# Designing a minibinder against a histidine kinase

How can a small protein grip a surface that mixes greasy side chains with charged ones? Covering nonpolar groups is generally favorable, but stripping water from a charge is costly unless a partner replaces it. This site on a histidine kinase poses that problem for a 66-residue minibinder. All structures and binding outcomes here are computed predictions, and none was measured in an experiment.

Target sequence: MIKQAKILLLEDDEILAQTMLQILKDENYDVTLVNDGEEVLEYTYENKYDLYLFDINVPLLSGLDTLKLLRQADDLTPTFFITAKRDITTTLEGFDCGCDDYIKKPFDLDELLARVKAILKRKNPIIKYSDITFDLLENRVFKNNEEVALGLVEKEIFSLLIRNINMTVNKSTFFDYMNRPSDSALRVLISKLKKVLDINISNTKGIGYKLEEL

Starting binder: PPDPDDDNEAGDRAFFRSLSAEERADAIRTMYGERLARRQERDEASGRYDADYLFDLFVLNGPDLR

Computed backbone of the complex, before any changes:
Amino acid sequence: MIKQAKILLLEDDEILAQTMLQILKDENYDVTLVNDGEEVLEYTYENKYDLYLFDINVPLLSGLDTLKLLRQADDLTPTFFITAKRDITTTLEGFDCGCDDYIKKPFDLDELLARVKAILKRKNPIIKYSDITFDLLENRVFKNNEEVALGLVEKEIFSLLIRNINMTVNKSTFFDYMNRPSDSALRVLISKLKKVLDINISNTKGIGYKLEEL
Amino acid sequence: PPDPDDDNEAGDRAFFRSLSAEERADAIRTMYGERLARRQERDEASGRYDADYLFDLFVLNGPDLR
């Protein structure tokens, strides 16, 4: 079963908050809604989240001040600010506020979802595919919970495939990770990955390779 | 007869067999490093091991090698 990403949403506008909550839940995210910055500090003390979605203008402790306190406590959780157009654009764009990205109100909900997905993809160190687990932080691959001994180049190539399931990865992208690029060495390496991991990697002749979806 | 263009084990074996000894050594170098590649290049040049043996060893039995 795939683990839901946990999102802490700080928004005090009830209508916007419920709209965002619904859309994020529809994408199978585990969303906790809080209405002020002091609630953020309470929840983050007891829980760990994968993403903070913070409106700046909320009661009591602002979203910006809340993040400053979290960063001072070494909480490096990816953070996405939601800002009004009259906001301190220069402060957010011209200063290192500790956030990873921001979006201005009014915003397109599809744009919000795309940015949330992109941030979570970069910060999720564990990818699961069939009985395979790739720990991107430790650069370790497991099959049936047993570590598979793969070389560094093999892991880099597999990483490109598993991050782009069902999309052809161009040969040139793979070549960037090979000391002596060659089509034949790449194909032999792919043959090993297919056998060792018991997975289906298809060849798009002249273009590249694709890890087939389940 | 197996076609090197087939996207299955028989095709992959046929493809590996069709490579030159240098090309096979280059693949081994990419997967396992320079030491094993040079050893296997010398052993292949001596006629001691054929391409099918090398495919079994380095591609099929890959996780068992250090």
């Amino acid at each position: 079963m795939i683990k839901q990403a946990k999102i802490l949403l700080l928004e005090d506008d009830e209508i916007l908050a419920q709209t965002m909550l619904q859309i994020l839940k529809d994408e199978n995210y585990d969303v906790t809604l809080v209405n002020d910055g002091e609630e953020v500090l309470e929840y983050t003390y007891e829980n760990k989240y994968d993403l903070y979605l913070f409106d700046i203008n909320v009661p009591l402790l602002s979203g910006l001040d809340t993040l400053k306190l979290l960063r001072q406590a070494d909480d490096l959780t990816p953070t996405f600010f939601i800002t009004a157009k009259r906001d301190i654009t220069t402060t957010l764009e011209g200063f290192d506020c500790g956030c990873d990205d921001y979006i201005k109100k009014p915003f397109d909900l599809d744009e919000l979802l795309a940015r949330v997905k992109a941030i979570l993809k970069r910060k999720n160190p564990i990818i699961k595919y069939s009985d395979i687990t790739f720990d991107l932080l430790e650069n370790r691959v497991f099959k049936n919970n047993e570590e598979v001994a793969l070389g560094l180049v093999e892991k880099e190539i597999f990483s490109l495939l598993i991050r782009n399931i069902n999309m052809t990865v161009n040969k040139s992208t793979f070549f960037d990770y090979m000391n002596r690029p060659s089509d034949s060495a790449l194909r032999v390496l792919i043959s090993k990955l297919k056998k060792v991991l018991d997975i289906n990697i298809s060849n798009t002749k002249g273009i590249g390779y694709k890890l087939e979806e389940l | 007869p197996p076609d090197p263009d087939d996207d299955n084990e028989a095709g992959d074996r046929a493809f590996f067999r069709s490579l030159s000894a240098e090309e096979r050594a280059d693949a081994i170098r990419t997967m396992y490093g320079e030491r094993l590649a040079r050893r296997q290049e010398r052993d292949e040049a001596s006629g001691r091991y054929d391409a099918d043996y090398l495919f079994d060893l380095f591609v099929l039995n890959g996780p068992d090698l250090r």

Each mutant is made from, and compared with, the working design, meaning the best so far. Residues numbered up to 66 below are the binder's, and all higher numbers are the target's.

## Mutant 1

Is p.Gly11Asp/p.Thr30Trp a better, worse or equivalent binder? Gly11 in helix 1 grazes the target's Arg187, and Thr30 in helix 2 rests against Val153.

Result: A worse binder, by prediction. The mutant has no reliable docked position. Tryptophan may be too bulky beside Val153, though the new aspartate could also be responsible.

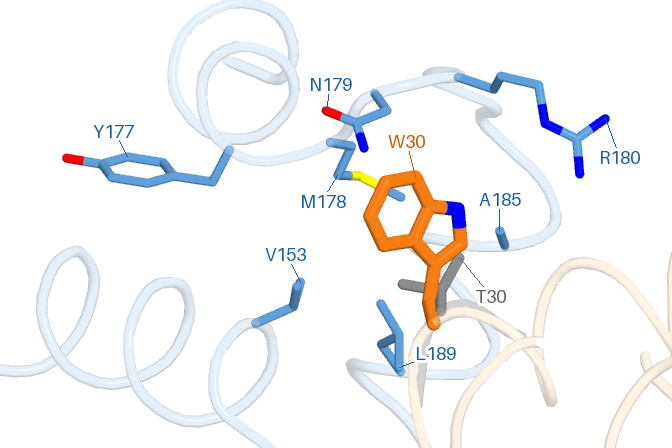
Position 30 in p.Thr30Trp, with the old side chain gray, the new one orange, and target residues including Val153, Met178 and Leu189 blue. Only one of the repeated predictions is pictured each time, with dashes for its possible hydrogen bonds; the description keeps to bonds found in a majority of the models.

## Mutant 2

Is binding worse or better with p.Glu9Asp/p.Leu36Ile? Glu9 in helix 1 only brushes Lys195, while Leu36 in helix 3 has no lasting target contact.

Result: Predicted binding is better, and both swaps join the working design. Asp9 lies against Lys195 and forms a salt bridge with it, and Asp6 gains a backbone hydrogen bond to Arg187. Ile36 stays off the interface. The shorter acid may position its charge better, although neither swap is tested alone.

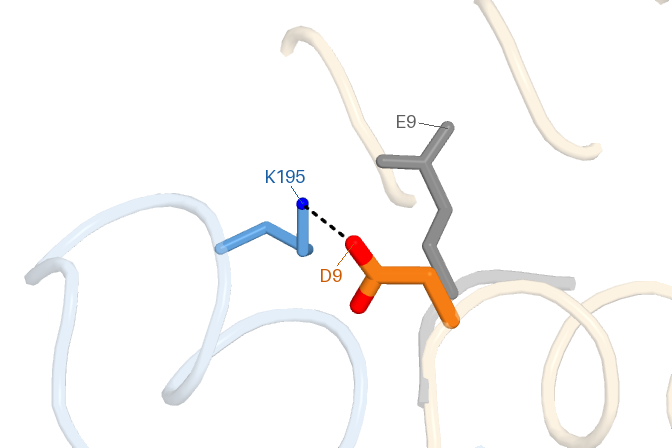
The p.Glu9Asp swap beside the target's Lys195.

## Mutant 3

What happens to affinity with p.Ala27Tyr/p.Tyr32Asp/p.Gly62Asp? In helix 2, Ala27 sits against Ala185 and Val188, and Tyr32 hydrogen-bonds to Lys192. Gly62 in helix 4 skims Lys192 and Val196.

Result: Predicted affinity falls sharply, and no convincing complex emerges. Tyrosine may not fit where alanine's methyl group meets the target helix, and removing the Tyr32 ring could add to the cost.

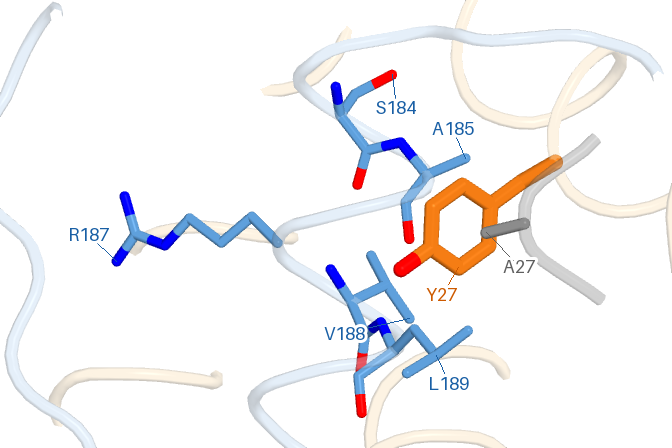
The p.Ala27Tyr swap overlaid on the earlier pose, near the target's Ala185 and Val188.

## Mutant 4

Does p.Pro4Phe/p.Met31Leu/p.Leu60Glu make a better, worse or equivalent binder? Loop residue Pro4 hydrogen-bonds through its backbone to Arg187. Met31 in helix 2 nestles among Glu154, Val188, Leu189 and Lys192, and Leu60 in helix 4 leans on Lys195.

Result: A far worse binder is predicted. Phe4 keeps the backbone bond, but Leu31 reaches only Ala185 and Leu189, and Glu60 makes no stable contact. The Asp26 salt bridge to Arg180 also disappears. Branched leucine may lack the reach of flexible methionine, though the other swaps could contribute.

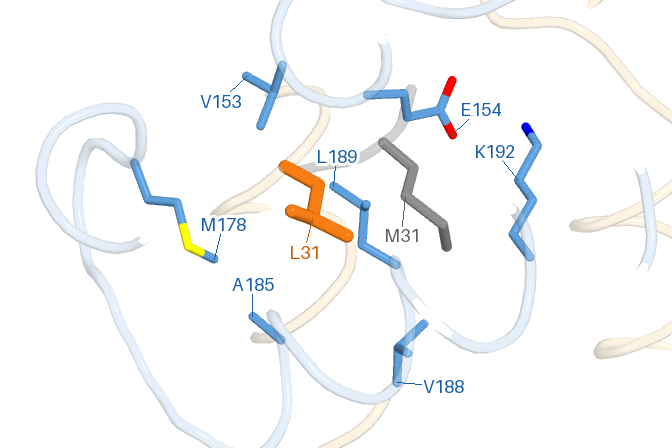
The p.Met31Leu swap among the target's Glu154, Ala185, Val188, Leu189 and Lys192.

## Mutant 5

Is binding worse or better with p.Asp9Glu/p.Arg48Pro? Asp9 has both packing and a salt bridge with Lys195, whereas loop residue Arg48 has no regular target partner.

Result: Modelled binding is worse. Glu9 retains the salt bridge without the packing, Asp6 loses its bond to Arg187, and Pro48 remains out of contact. This fits a preference for the shorter acid, but proline could also strain its loop.

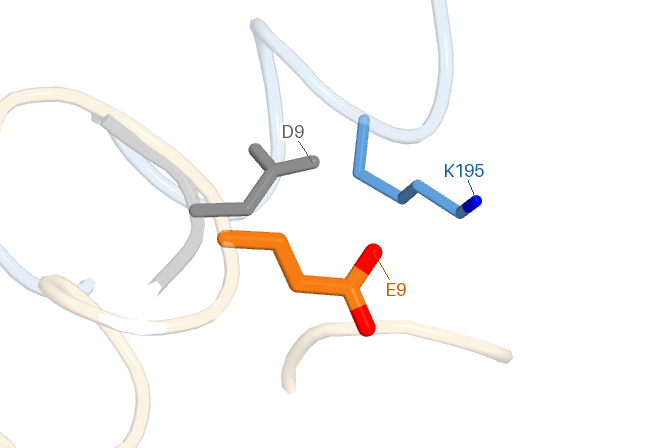
The p.Asp9Glu swap next to the target's Lys195.

## Mutant 6

How does affinity respond to p.Asp12Pro/p.Glu23Arg? Asp12 in helix 1 forms salt bridges with Arg187 and Lys194 and hydrogen-bonds to Ser191. Glu23 in helix 2 hardly reaches Ser184.

Result: Computed affinity drops steeply, and the binder cannot be placed with confidence. Proline removes a well-paired charge and lacks the amide hydrogen that a helix uses, making it the likelier cause, though Arg23 is not cleared.

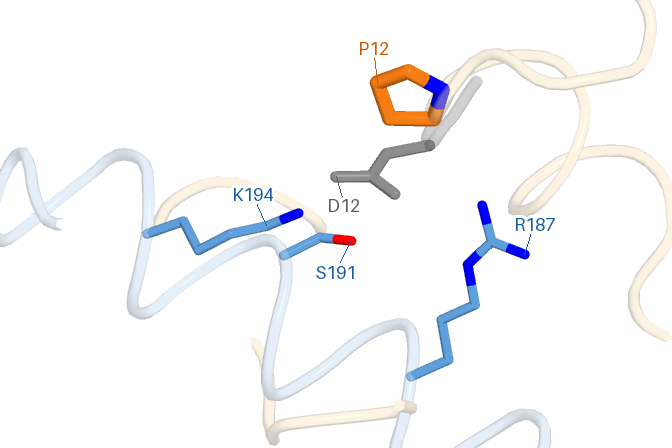
The p.Asp12Pro swap superimposed on the earlier pose, with the target's Arg187, Ser191 and Lys194.

## Mutant 7

How does p.Asp9Glu/p.Gly11Glu/p.Phe15Gln rate: better, worse or equivalent? All lie in helix 1, where Asp9 pairs with Lys195, the Gly11 backbone hydrogen-bonds to Arg187, and Phe15 covers Ser184 and Arg187.

Result: Predicted binding is far worse, with no dependable bound arrangement. Polar glutamine is probably a poor substitute for a broad nonpolar ring, but its effect cannot be separated from that of the glutamates.

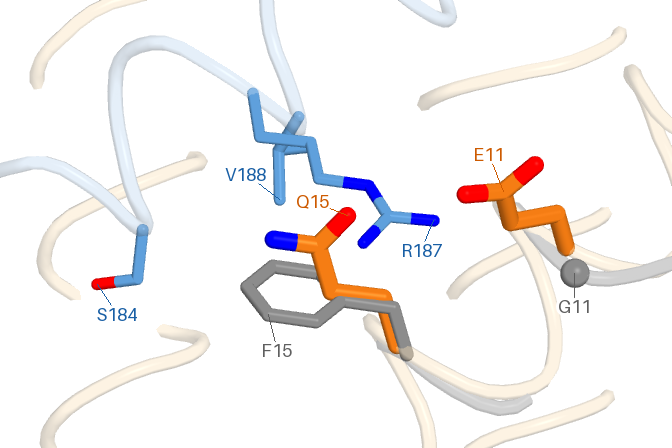
The p.Phe15Gln/p.Gly11Glu swaps on the earlier pose, beside the target's Ser184, Arg187 and Val188.

## Mutant 8

Is binding worse or better with p.Asp9Tyr/p.Val59Ile/p.Leu60Met? Asp9 and Leu60 both meet Lys195, and Val59 in helix 4 touches Ser191 and Lys192.

Result: Binding is expected to be worse. Tyr9 lies against Lys195 without a salt bridge, Ile59 contacts Lys192 and Lys195, and Met60 finds no steady partner. Losing the charge pair and the leucine contact at Lys195 plausibly explains the decline.

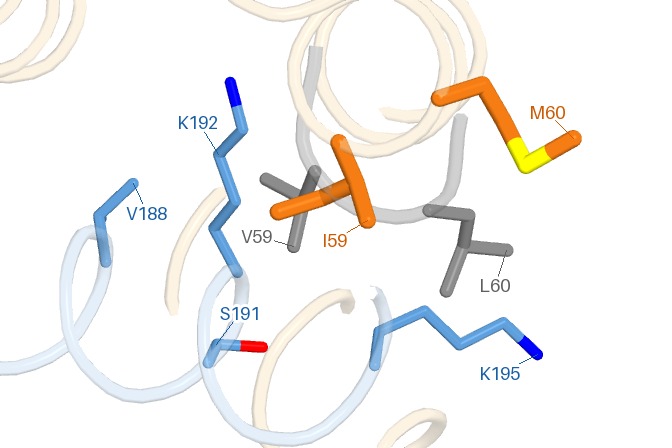
The p.Val59Ile/p.Leu60Met swaps facing the target's Val188, Ser191, Lys192 and Lys195.

## Mutant 9

What happens to affinity when p.Met31Leu/p.Leu60Pro is introduced? Met31 spans Glu154, Val188, Leu189 and Lys192, while Leu60 rests on Lys195.

Result: Modelled affinity falls a long way. Leu31 keeps only Val188 and Leu189, Pro60 shifts to Val196, and Asp26 again loses Arg180. Leucine may fill the space poorly, and proline may distort helix 4. As in mutant 4, both positions change together, so the cause stays uncertain.

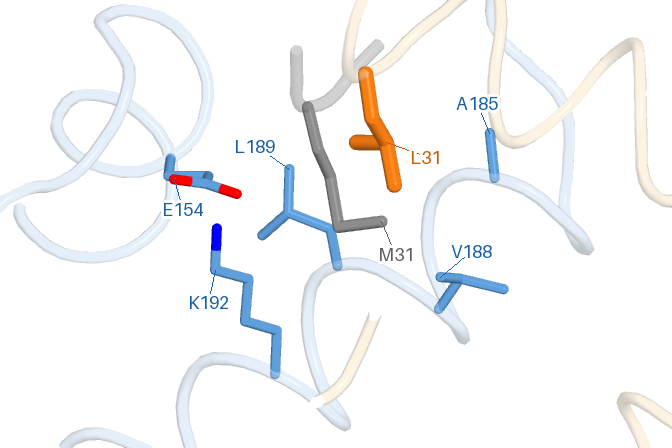
The p.Met31Leu swap with the target's Glu154, Val188, Leu189 and Lys192.

## Mutant 10

Is p.Asp7Arg/p.Arg29Met a better, worse or equivalent binder? Loop residue Asp7 forms a salt bridge with Lys194 and hydrogen-bonds to the Asn203 backbone. Arg29 in helix 2 lies against the similarly charged Arg180.

Result: A much worse binder is predicted, with no trustworthy placement. Arg7 probably turns attraction to Lys194 into repulsion, outweighing any relief from removing the charge at position 29.

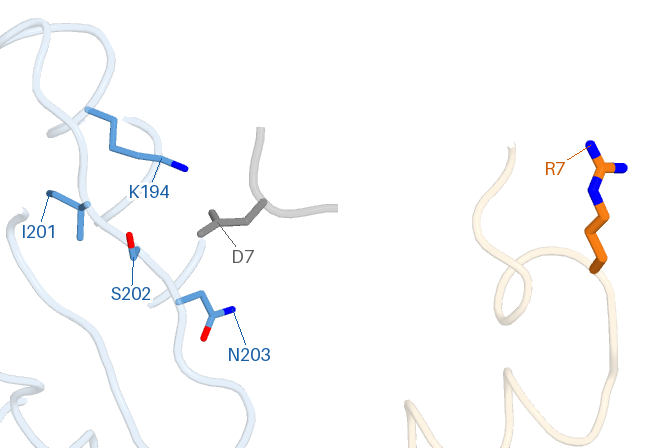
The p.Asp7Arg swap mapped onto the earlier pose, near the target's Lys194, Ser202 and Asn203.

## Mutant 11

Is binding worse or better with p.Pro4Phe/p.Thr30Ile? The Pro4 backbone bonds to Arg187, and Thr30 touches Val153.

Result: Neither; predicted binding is about the same, and the working design stays. Ile30 contacts Leu189 as well as Val153, while Phe4 only grazes Arg187. A small gain may offset a small loss, or both swaps may be nearly neutral.

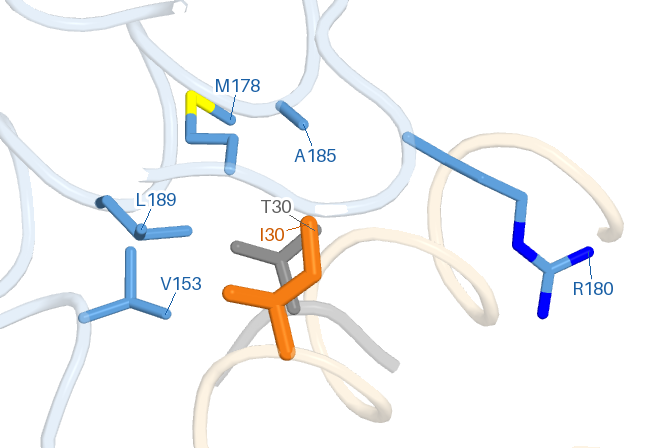
The p.Thr30Ile swap near the target's Val153, Met178 and Leu189.

## Mutant 12

What does p.Ala45Arg/p.Ala51Leu do to affinity? Neither Ala45 in helix 3 nor Ala51 in helix 4 consistently meets the target.

Result: Predicted affinity rises, and both swaps are carried forward. Neither new side chain engages the target. Thr30 trades Val153 for Met178 and a hydrogen bond to the Arg180 backbone, while Asp12 loses its hydrogen bond to Ser191. These mixed shifts do not clearly explain the gain.

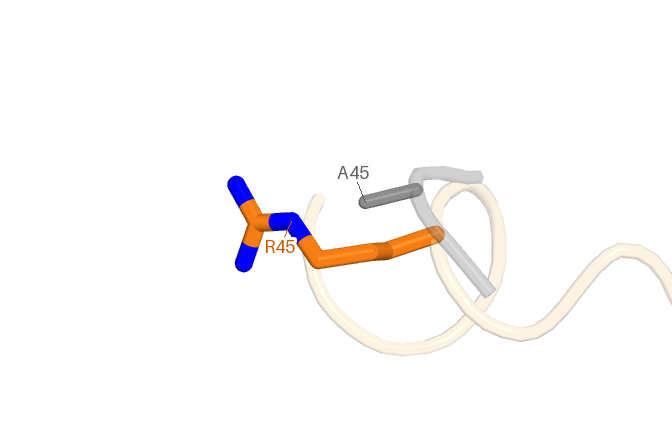
The p.Ala45Arg swap, with no target residue near enough to draw.

## Mutant 13

Does p.Gln40Phe/p.Phe58Tyr/p.Pro63Asp give a better, worse or equivalent binder? Gln40 in helix 3 and Phe58 in helix 4 lack lasting target contacts. Pro63, also in helix 4, sits against the target's loop residues Ala149 and Leu150.

Result: A far better binder is predicted, and all three swaps enter the working design. Asp63 still touches Ala149 and gains a salt bridge to Lys192, despite the nearby negative charge of Glu154. That bridge is a plausible contributor, though Phe40 and Tyr58, which stay off the target, might help through the binder's fold.

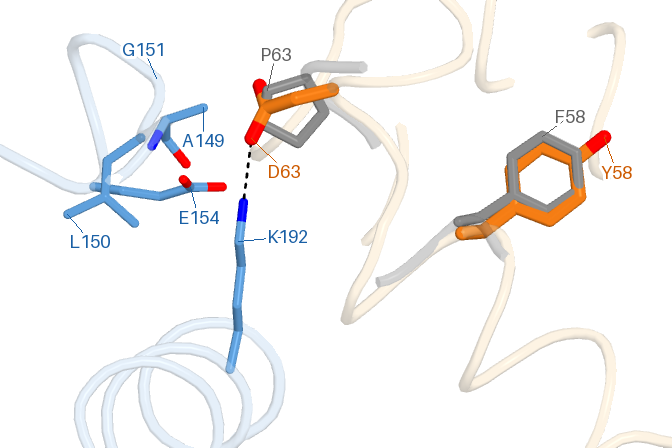
The p.Pro63Asp/p.Phe58Tyr swaps with the target's Ala149, Leu150, Glu154 and Lys192.

## Mutant 14

Is binding worse or better with p.Ala27Ile/p.Asp43Met? Ala27 fits against Ala185 and Val188, and Asp43 in helix 3 has no stable target partner.

Result: Computed binding is worse. Ile27 adds contact with Ser184, but Phe16 and Met31 lose Val188, and Leu19 loses Ser184. Met43 remains off the interface. The larger residue at position 27 may wedge its neighbors away from the target.

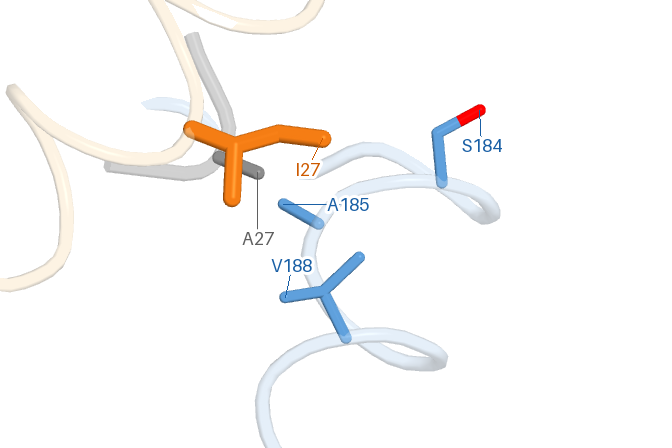
The p.Ala27Ile swap against the target's Ser184, Ala185 and Val188.

## Mutant 15

What happens to affinity with p.Asp7Pro/p.Phe55Tyr? Asp7 now only skims Lys194, Ser202 and Asn203, and Phe55 in helix 4 brushes Ser191.

Result: Expected affinity falls sharply. Tyr55 hydrogen-bonds to Ser191 and touches Lys195, but Pro7 has no steady contact, Pro4 and Asp6 lose their backbone bonds to Arg187, and Met31 leaves Val188. Proline may force the loop into an unsuitable shape, though Tyr55 could also shift the fit.

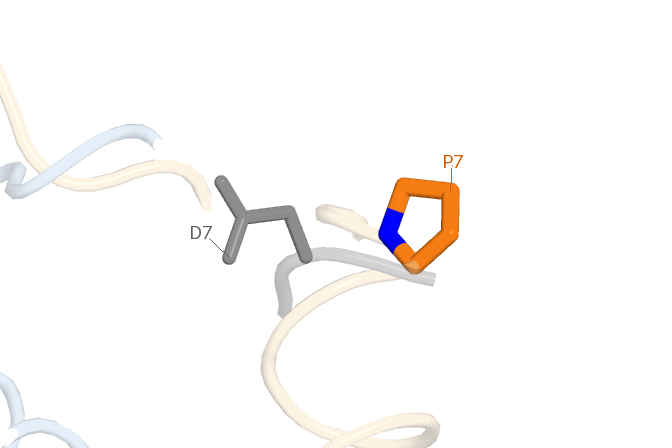
The p.Asp7Pro swap, with the old binder overlaid on the new pose and no target residue close enough to show.

## Mutant 16

Is p.Phe15Ser/p.Leu19His a better, worse or equivalent binder? Phe15 lies across Ser184, Arg187 and Val188, and loop residue Leu19 touches Ser184.

Result: Predicted binding is far worse, and no credible complex is found. Both swaps replace nonpolar side chains with more polar ones, probably removing much of the hydrophobic cover over the target helix.

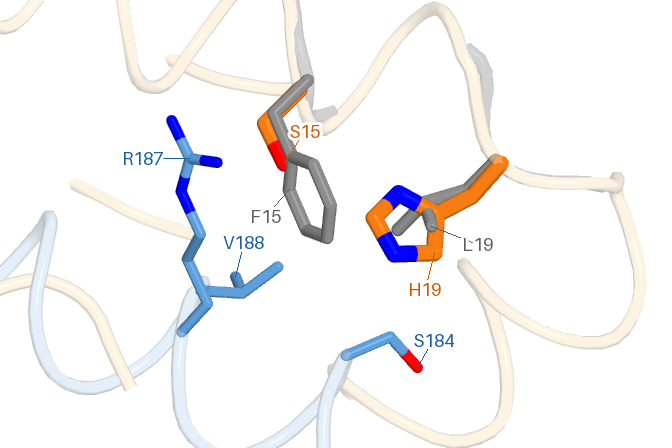
The p.Phe15Ser/p.Leu19His swaps placed on the earlier pose, by the target's Ser184, Arg187 and Val188.

## What does this target want from a binder?

The best design is mutant 13, which carries p.Glu9Asp/p.Leu36Ile/p.Gln40Phe/p.Ala45Arg/p.Ala51Leu/p.Phe58Tyr/p.Pro63Asp. It has a confidently modelled interface and is predicted to bind far better than the starting binder.

Final sequence: PPDPDDDNDAGDRAFFRSLSAEERADAIRTMYGERIARRFERDERSGRYDLDYLFDLYVLNGDDLR

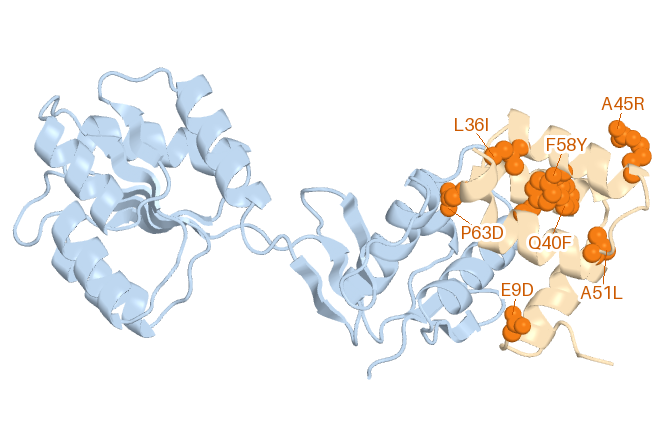
The whole final complex, with the target pale blue, the binder pale orange, and side chains that differ from the start as orange spheres.

The predictions favor a nonpolar center around the target's Val188: aromatic Phe15 and Phe16, small Ala27 and long, flexible Met31, flanked by Leu19, Val59 and Leu60. Around it, they favor acids facing the target's positive charges. Asp12 pairs with Arg187 and Lys194, Asp26 with Arg180, and Asp63 with Lys192, which also hydrogen-bonds to Tyr32. The backbones of Pro4 and Asp6 hold Arg187. Aspartate also appears preferable at positions 7 and 9, although neither keeps a steady salt bridge in the final complex.

The predictions disfavor bulk at position 27, polar replacements in the center, positive charge at position 7, and proline at 7, 12 or 60, while suggesting that positions away from the interface can help. Every mutant combines swaps, so each of these single-position preferences remains an inference.